The starting design is a 126-residue nanobody that sits against a mostly helical face of the U3 small nucleolar ribonucleoprotein protein IMP3 from flowering plants (Mesangiospermae), with all three CDRs touching it.

Target sequence: MLTERDDYKKYSSICRTVQKLVNVLKQLDPRDPYRIEMTDNLLEKLYNMGVISTKRSLAKCERLSVSSFCRRRLACVLMYLKFAEHLKEAVTYIQQGHIRVGPDTITDPAFLVTRNMEDFVTWVDSSKIKRKLDTYNEKLDDYDAMN

Starting nanobody: QVQLQESGGGLVQAGGSLRLSCAASGNTSDIISMGWYRQAPGKERELVASIFLVDNTNYADSVKGRFTISRDNAKNTVYLQMNSLKPEDTAVYYCAAKSLLAVLRRVLSRKPTFYWGQGTQVTVSS

Here is the predicted structure of the unmutated complex.
């Protein structure tokens, strides 16, 4: 899967590009229409991805890091939403096709969940895994010696 | 969506000059860099010059000191001033733009997207 060094390099590259954008924009006249429009566009896109918490200023963009993007990976979002207790468990659920984002089943644990998508992360068939987990918990008391 | 329209190509004698223009239209507020690439017959497309935002420029070694990239006050048009032209500068010149969305899309779709113009022919005769 794509949880490896390639994703880290891509996230780092984006952080460096954003840092360069911020540095150049901050040196422009604050009333320059170009600065205003590009600043708003940058903030809007990063906010919608969920990697910054507010659209108020460029300050949040300066602190953008690889971990900001890592927290948006579906596997990490599953832990945040308490669909799984451990990262490996979350990865397994995703790879086995148990998780959907909106109408789509997503099998890539590195899929980046945007702010708008977060509310639509759910079980593909909540009865399948949830019922299996519920039944397993009940059957732990019932699973005694083999016949 | 961004559209790029080049102009200013043509035939010129060696030692002469041309000025290429590229006008961007559509969602231009998303553009973080613009530039020029060229492709001679049988060769790969190569970077000629680029400008990041308004003034951070980069040039291929083969054109340094002869070519100048600039961007207008509205930031939607870039120019390539080509001086002291040589026969080896003969190529189709393409305008390119990189968007913030294309940078972000690299992690989402793993495929960077540049916007390209249709190209303009520059021919430098001996």
């Amino acid at each position: 899967m794509l949880t490896e060094r390639d994703d880290y390099k891509k996230y780092s590259s984006i952080c460096r590009t954003v840092q360069k954008l911020v540095n150049v924009l901050k040196q422009l006249d604050p009333r320059d229409p170009y600065r205003i429009e590009m600043t708003d566009n940058l903030l809007e896109k990063l906010y919608n991805m969920g990697v910054i918490s507010t659209k108020r200023s460029l300050a949040k963009c300066e602190r953008l890091s690889v971990s900001s993007f890592c927290r948006r990976r579906l596997a990490c979002v599953l832990m945040y939403l308490k669909f799984a207790e451990h990262l490996k468990e979350a990865v397994t659920y995703i790879q086995q096709g148990h998780i959907r984002v909106g109408p789509d089943t997503i099998t890539d644990p590195a899929f980046l969940v945007t702010r708008n998508m977060e509310d639509f992360v759910t079980w593909v068939d909540s009865s399948k895994i949830k019922r299996k987990l519920d039944t397993y918990n009940e059957k732990l008391d019932d699973y005694d010696a083999m016949n | 969506q961004v559209q790029l329209q080049e102009s200013g190509g043509g035939l010129v004698q060696a030692g002469g000059s041309l000025r290429l223009s590229c006008a961007a239209s559509g969602n231009t507020s998303d553009i973080i860099s613009m530039g020029w690439y060229r492709q001679a017959p049988g060769k790969e497309r190569e970077l000629v010059a680029s400008i990041f935002l308004v003034d951070n420029t980069n040039y291929a070694d083969s054109v340094k000191g002869r070519f100048t990239i600039s961007r207008d006050n509205a930031k939607n048009t870039v120019y390539l001033q080509m001086n002291s032209l040589k026969p080896e500068d003969t190529a189709v010149y393409y305008c390119a733009a990189k968007s913030l969305l294309a940078v972000l899309r690299r992690v989402l779709s793993r495929k960077p997207t540049f916007y390209w113009g249709q190209g303009t022919q520059v021919t430098v005769s001996s």

The structures and outcomes here are all predictions, with no affinity measurements behind them. Numbering runs sequentially along each chain and follows no antibody scheme.

In CDR1, Asp30 hydrogen-bonds to target Asn41 and forms a salt bridge with Lys45. In CDR2, Phe52, Leu53 and Val54 cover the target's Lys20, Leu21, Val24 and Tyr34. CDR3 lays Leu100, Val103, Leu104, Val107 and Leu108 across a largely nonpolar surface that includes target Ile14, Leu42, Met49 and Leu112. Each design below is made from the best one so far, called the parent.

## Design 1: Phe52→Met/Leu53→Phe/Leu108→Ile

Introducing Phe52→Met/Leu53→Phe/Leu108→Ile lowers the binder's predicted affinity. In the parent, the two CDR2 residues sit together around target Leu21, while Leu108 rests on target Leu112. The variant cannot be placed reliably, so its contacts are unknown. All three replacements are hydrophobic, which suggests that shape matters too, but no single edit can be blamed. The starting design remains the parent.

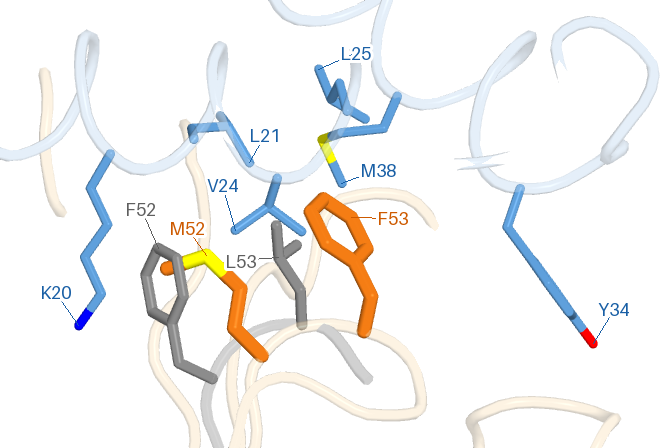
Leu53→Phe and Phe52→Met near target Lys20, Leu21, Val24 and Tyr34, with old side chains in gray, new ones in orange and target residues in blue. Throughout, dashed lines are the polar contacts of just the one model drawn; the text follows the consensus of the predictions, so the two can differ.

## Design 2: Arg110→Asp

What Arg110→Asp does to predicted binding is strengthen it. Arg110 in CDR3 forms a salt bridge with target Asp7, but it also holds a positive charge close to target Lys10. Aspartate gives up Asp7 and pairs with Lys10, and turning that repulsion into attraction is the likely benefit. Elsewhere, binder Leu101 gains contact with target Lys45, and binder Ser29 loses its backbone hydrogen bond to target Asn41. Asp110 is carried forward.

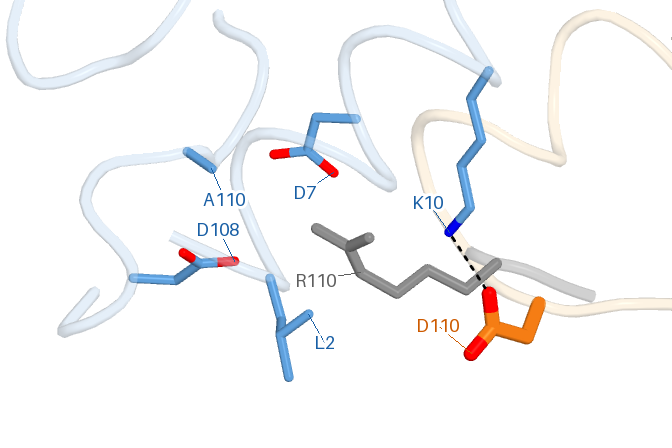
Arg110→Asp with target residues including Asp7 and Lys10.

## Design 3: Val103→Trp

The Val103→Trp variant is predicted to underperform the parent in binding. Val103 only grazes target Ile14 in this parent, whereas tryptophan lies against Ser13, Ile14 and Thr17. Binder Ser29 also picks up a hydrogen bond to target Glu37. These added contacts don't explain the loss, though the large ring may be awkward to fit against the helix. Valine stays.

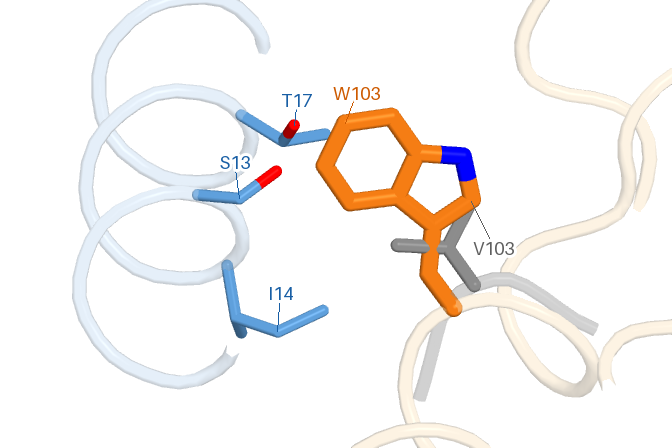
Val103→Trp beside target Ser13, Ile14 and Thr17.

## Design 4: Leu100→His

The computed consequence of Leu100→His is greatly weakened binding. Leu100 nestles against target Leu42 and Lys45, a lysine whose long hydrocarbon stem can serve as a packing surface. The histidine variant has no dependable placement on the target. A flat, polar ring is probably a poor substitute for leucine on this patch, and the edit is dropped.

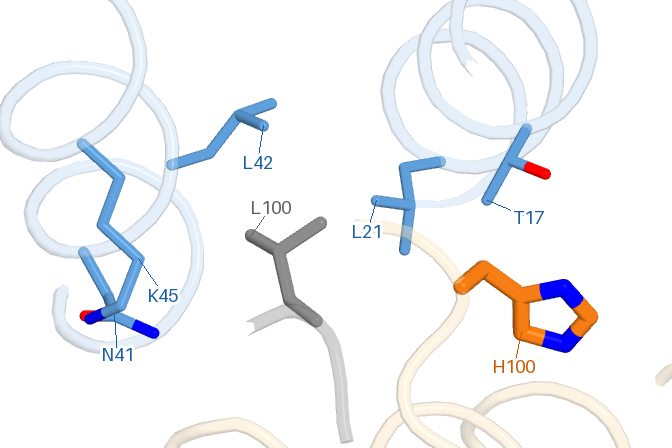
Leu100→His, overlaid on the parent's pose, near target Asn41, Leu42 and Lys45.

## Design 5: Leu100→Val/Arg106→Met/Val107→Asn

The binder with Leu100→Val/Arg106→Met/Val107→Asn is expected to bind far less avidly than the parent. Arg106 hardly reaches target Lys10, but Leu100 is well seated, and Val107 meets target Lys10, Tyr11, Ile14 and Leu112. No trustworthy pose emerges for the variant. Shortening residue 100 could cost packing, and so could putting an amide on the mostly nonpolar site at 107. The effects can't be separated, and none of the edits is kept.

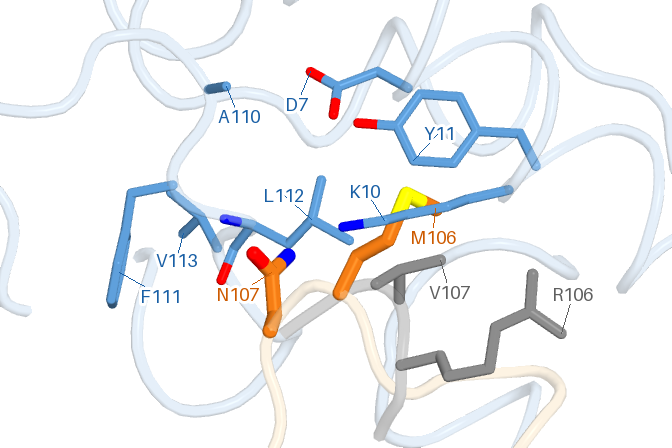
Val107→Asn and Arg106→Met, overlaid on the parent's pose, near target Lys10, Tyr11 and Leu112.

## Design 6: Phe52→Leu

Introducing Phe52→Leu keeps predicted affinity about where it is. Phenylalanine covers target Lys20, Leu21 and Val24, and leucine holds on to the first two. Other contacts appear: binder Leu53 with target Met38, binder Val54 with target Leu28, and the backbone hydrogen bond from binder Ser29 to target Asn41. A somewhat smaller hydrophobic residue seems adequate here, but with no clear gain the parent keeps Phe52.

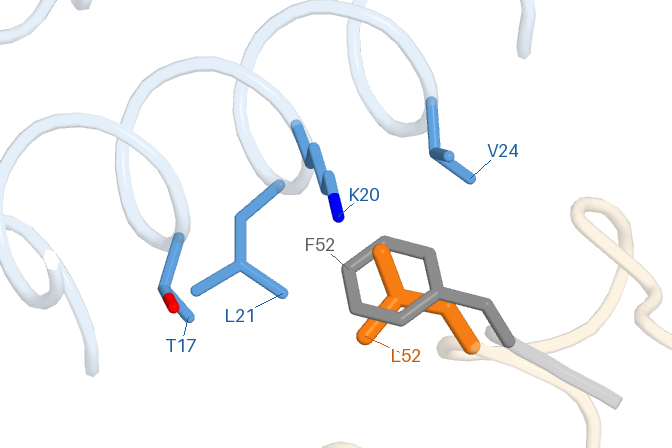
Phe52→Leu with target Thr17, Lys20, Leu21 and Val24.

## Design 7: Val54→Arg

What Val54→Arg does to modelled binding is strengthen it. Valine simply leans on target Tyr34. Arginine preserves that contact and reaches Asp32, in a target loop, to form a salt bridge, which plausibly accounts for the gain. Binder Leu53 and Asn56 also settle against target Met38 and Val24 respectively, while the nanobody's framework Lys75 leaves Tyr34. Arg54 joins Asp110 in the parent.

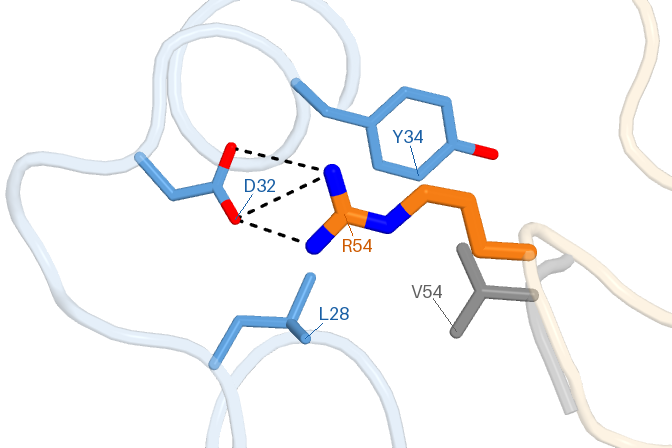
Val54→Arg with target Leu28, Asp32 and Tyr34.

## Design 8: Leu53→Tyr

In predicted binding, the Leu53→Tyr variant falls short of the parent. Leu53 occupies a hydrophobic patch formed by target Leu21, Val24, Leu25, Tyr34 and Met38. Tyrosine keeps most of this, adds Leu28 and hydrogen-bonds to the backbone of Tyr34. Around it, binder Ile32 moves from target Leu21 to Met38, and binder Asn56 loses target Val24. The bulkier ring may disturb its neighbours more than the hydrogen bond repays. The edit is not kept.

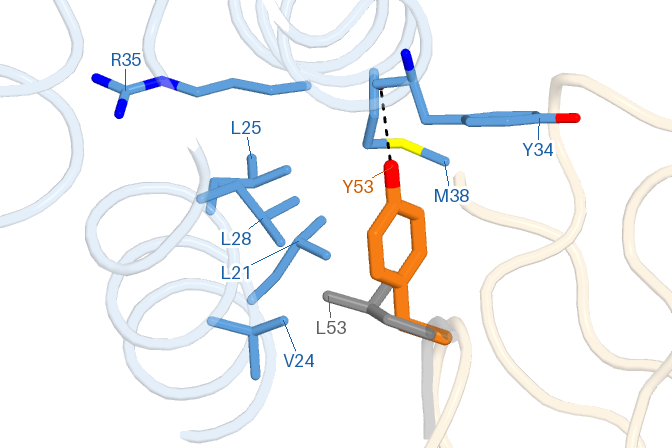
Leu53→Tyr among target Leu21, Val24, Leu25, Leu28, Tyr34 and Met38.

## Design 9: Asp30→Ser/Leu53→Met/Val103→Ile

The predicted consequence of Asp30→Ser/Leu53→Met/Val103→Ile is weakened binding. Serine makes no lasting contact, so Asp30's links to target Asn41 and Lys45 are gone. Met53 touches the same residues as leucine, residue 103 trades target Thr17 for Ile14, and binder Asn56 loses target Val24. The missing polar contacts are the most obvious suspect, although no design tests Asp30→Ser alone. The parent is unchanged.

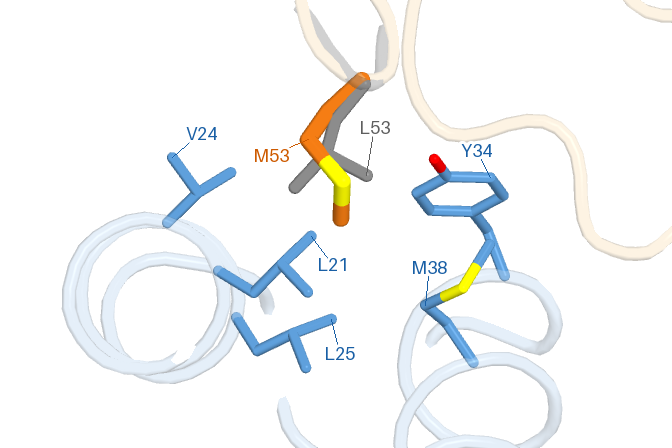
Leu53→Met among target Leu21, Val24, Leu25, Tyr34 and Met38.

## Design 10: Val107→Ala

The binder with Val107→Ala is expected to bind more avidly than the parent. Valine contacts target Tyr11, Ile14 and Leu112. Alanine keeps Tyr11, gives up the other two and meets Phe69, while binder Asn56 slips off target Val24. One reading is that a lone methyl group lets this part of CDR3 sit closer while staying nonpolar. Ala107 is carried forward.

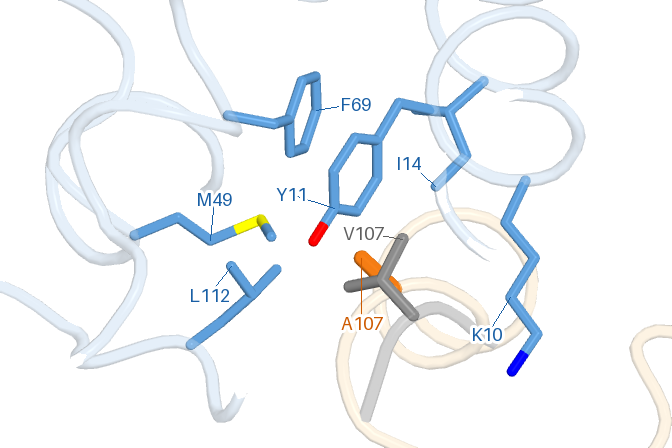
Val107→Ala with target Tyr11, Ile14, Phe69 and Leu112.

## Design 11: Phe52→Asp/Leu100→Tyr/Leu101→Val

Introducing Phe52→Asp/Leu100→Tyr/Leu101→Val sharply lowers computed affinity. In the parent, Phe52 covers target Lys20, Leu21 and Val24, Leu100 fits against target Asn41, Leu42 and Lys45, and Leu101 also touches that lysine. The variant finds no convincing position. A charge beside the hydrophobic patch at 52 and a large ring at 100 are both plausible problems, but this design can't apportion the loss. All three edits are dropped.

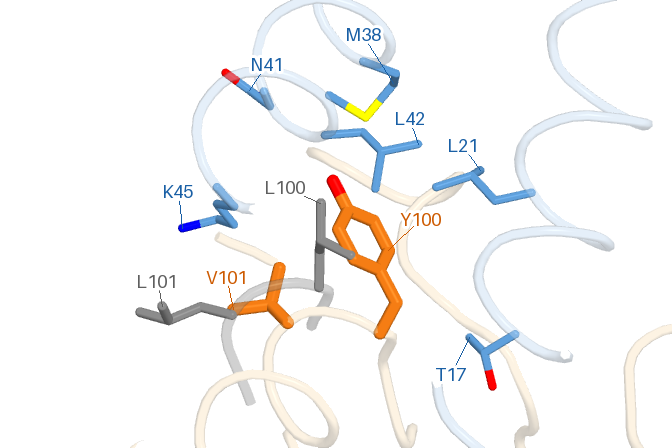
Leu100→Tyr and Leu101→Val near target Asn41, Leu42 and Lys45.

## Design 12: Asn56→Asp

Asn56→Asp leaves predicted binding essentially as it is. Both side chains only brush target Lys20, and the new negative charge forms no salt bridge with it. Binder Ile32 loses contact with target Leu21 at no evident cost. Position 56 appears too peripheral for this change to matter, and Asn56 stays.

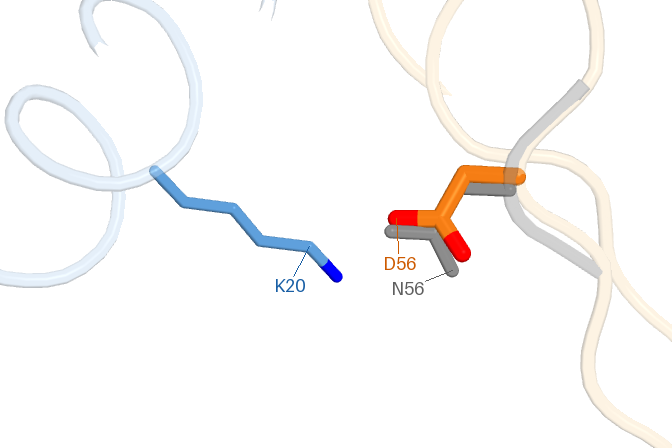
Asn56→Asp beside target Lys20.

## Design 13: Leu53→Ala/Leu108→Tyr/Ser109→Asn

The Leu53→Ala/Leu108→Tyr/Ser109→Asn variant outperforms the parent in modelled binding. Ala53 retains target Val24 and Tyr34 but no longer reaches Leu21 or Met38, and binder Ile32 also loses Leu21. Tyr108 keeps target Leu112 and extends to Met49. Residue 109 stays at the fringe of target Lys10.

The broader reach of Tyr108 may help, as may reduced crowding at 53, but neither is tested separately. All three edits go forward together.

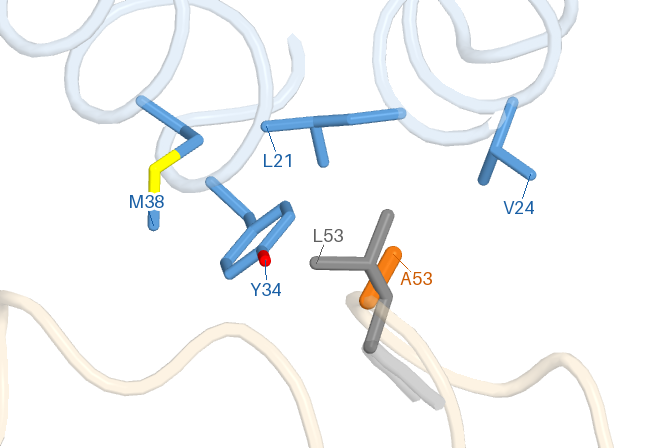
Leu53→Ala with target Leu21, Val24, Tyr34 and Met38.

## Design 14: Leu100→Tyr

The predicted consequence of Leu100→Tyr alone is much weaker binding. Tyrosine hydrogen-bonds to target Asn41 and still touches Leu42, but it loses Lys45 and the nanobody shifts. Binder Leu104 gains target Ile14, while Asp30 loses its hydrogen bond to target Asn41, Ala53 leaves target Val24 and Val103 leaves target Thr17. The ring apparently can't fit leucine's space without displacing contacts in every CDR. Leu100 stays.

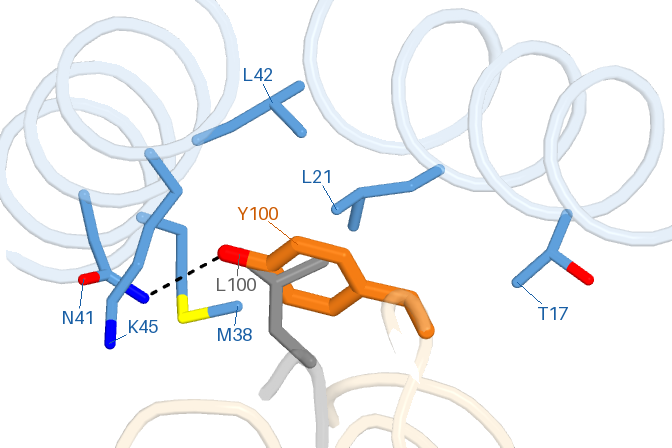
Leu100→Tyr near target Met38, Asn41, Leu42 and Lys45.

## Design 15: Ile31→Ala/Ile32→Val/Leu100→Gln

The binder with Ile31→Ala/Ile32→Val/Leu100→Gln is expected to bind far less avidly than the parent. Before the edits, Ile31 skims target Tyr34 and Met38, and Ile32 rests on that methionine. Afterwards the pose is too uncertain to read. Polar glutamine at 100 is a likely cause, given the other results at that position, though trimming CDR1 may contribute. Nothing is carried forward.

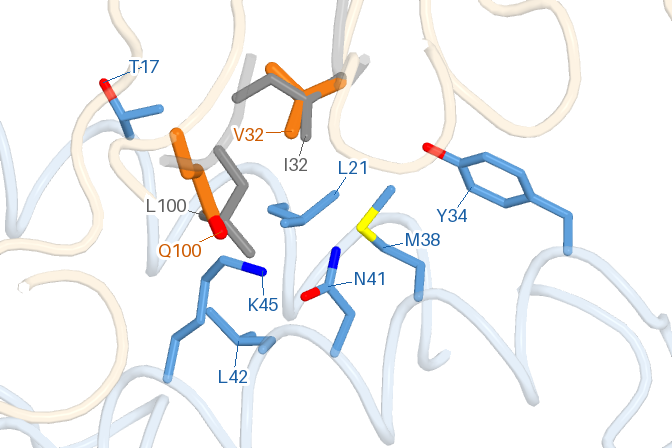
Leu100→Gln and Ile32→Val, overlaid on the parent's pose, near target Met38, Asn41, Leu42 and Lys45.

## Design 16: Phe52→Ala

Introducing Phe52→Ala lowers predicted affinity. Alanine has no stable hold on the target, so this position's packing against Lys20, Leu21 and Val24 disappears. Binder Ile32 regains target Leu21, and Arg54 swaps target Tyr34 for Leu28. Since leucine is tolerated in an earlier parent, position 52 seems to need hydrophobic reach more than an aromatic ring. Phe52 stays.

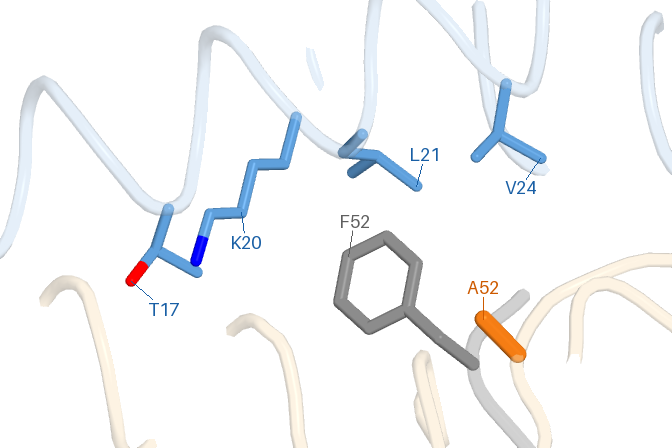
Phe52→Ala with target Thr17, Lys20, Leu21 and Val24.

## The resulting binder

Design 13 is the best overall and is predicted to bind far better than the start. It carries Leu53→Ala/Val54→Arg/Val107→Ala/Leu108→Tyr/Ser109→Asn/Arg110→Asp.

Final nanobody: QVQLQESGGGLVQAGGSLRLSCAASGNTSDIISMGWYRQAPGKERELVASIFARDNTNYADSVKGRFTISRDNAKNTVYLQMNSLKPEDTAVYYCAAKSLLAVLRRAYNDKPTFYWGQGTQVTVSS

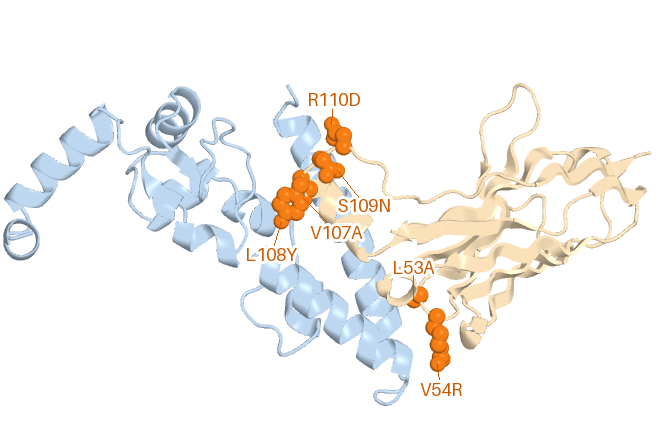
The whole final complex, with the target in pale blue, the binder in pale orange and side chains that differ from the start as orange spheres.

## What this target wants

The predictions favor a closely fitted hydrophobic centre. Keep binder Leu100 against target Leu42 and Lys45, since every design that replaces it fares far worse, including histidine and tyrosine as single edits. Position 52 needs a substantial nonpolar side chain, Phe or Leu, over target Lys20 and Leu21. Binder Leu104 and Tyr108 extend the packing around target Met49, though neither is tested alone.

Around that centre, the predictions favor complementary charges: binder Asp110 with target Lys10, binder Arg54 with target Asp32 and, on less direct evidence, binder Asp30 with target Lys45. A charge that forms no pair, as at binder position 56, adds nothing evident.

Avoid adding bulk just to make more contacts. The predictions prefer valine to tryptophan at binder position 103, alanine to valine at 107, and leucine to tyrosine at 53, where the best design manages with alanine.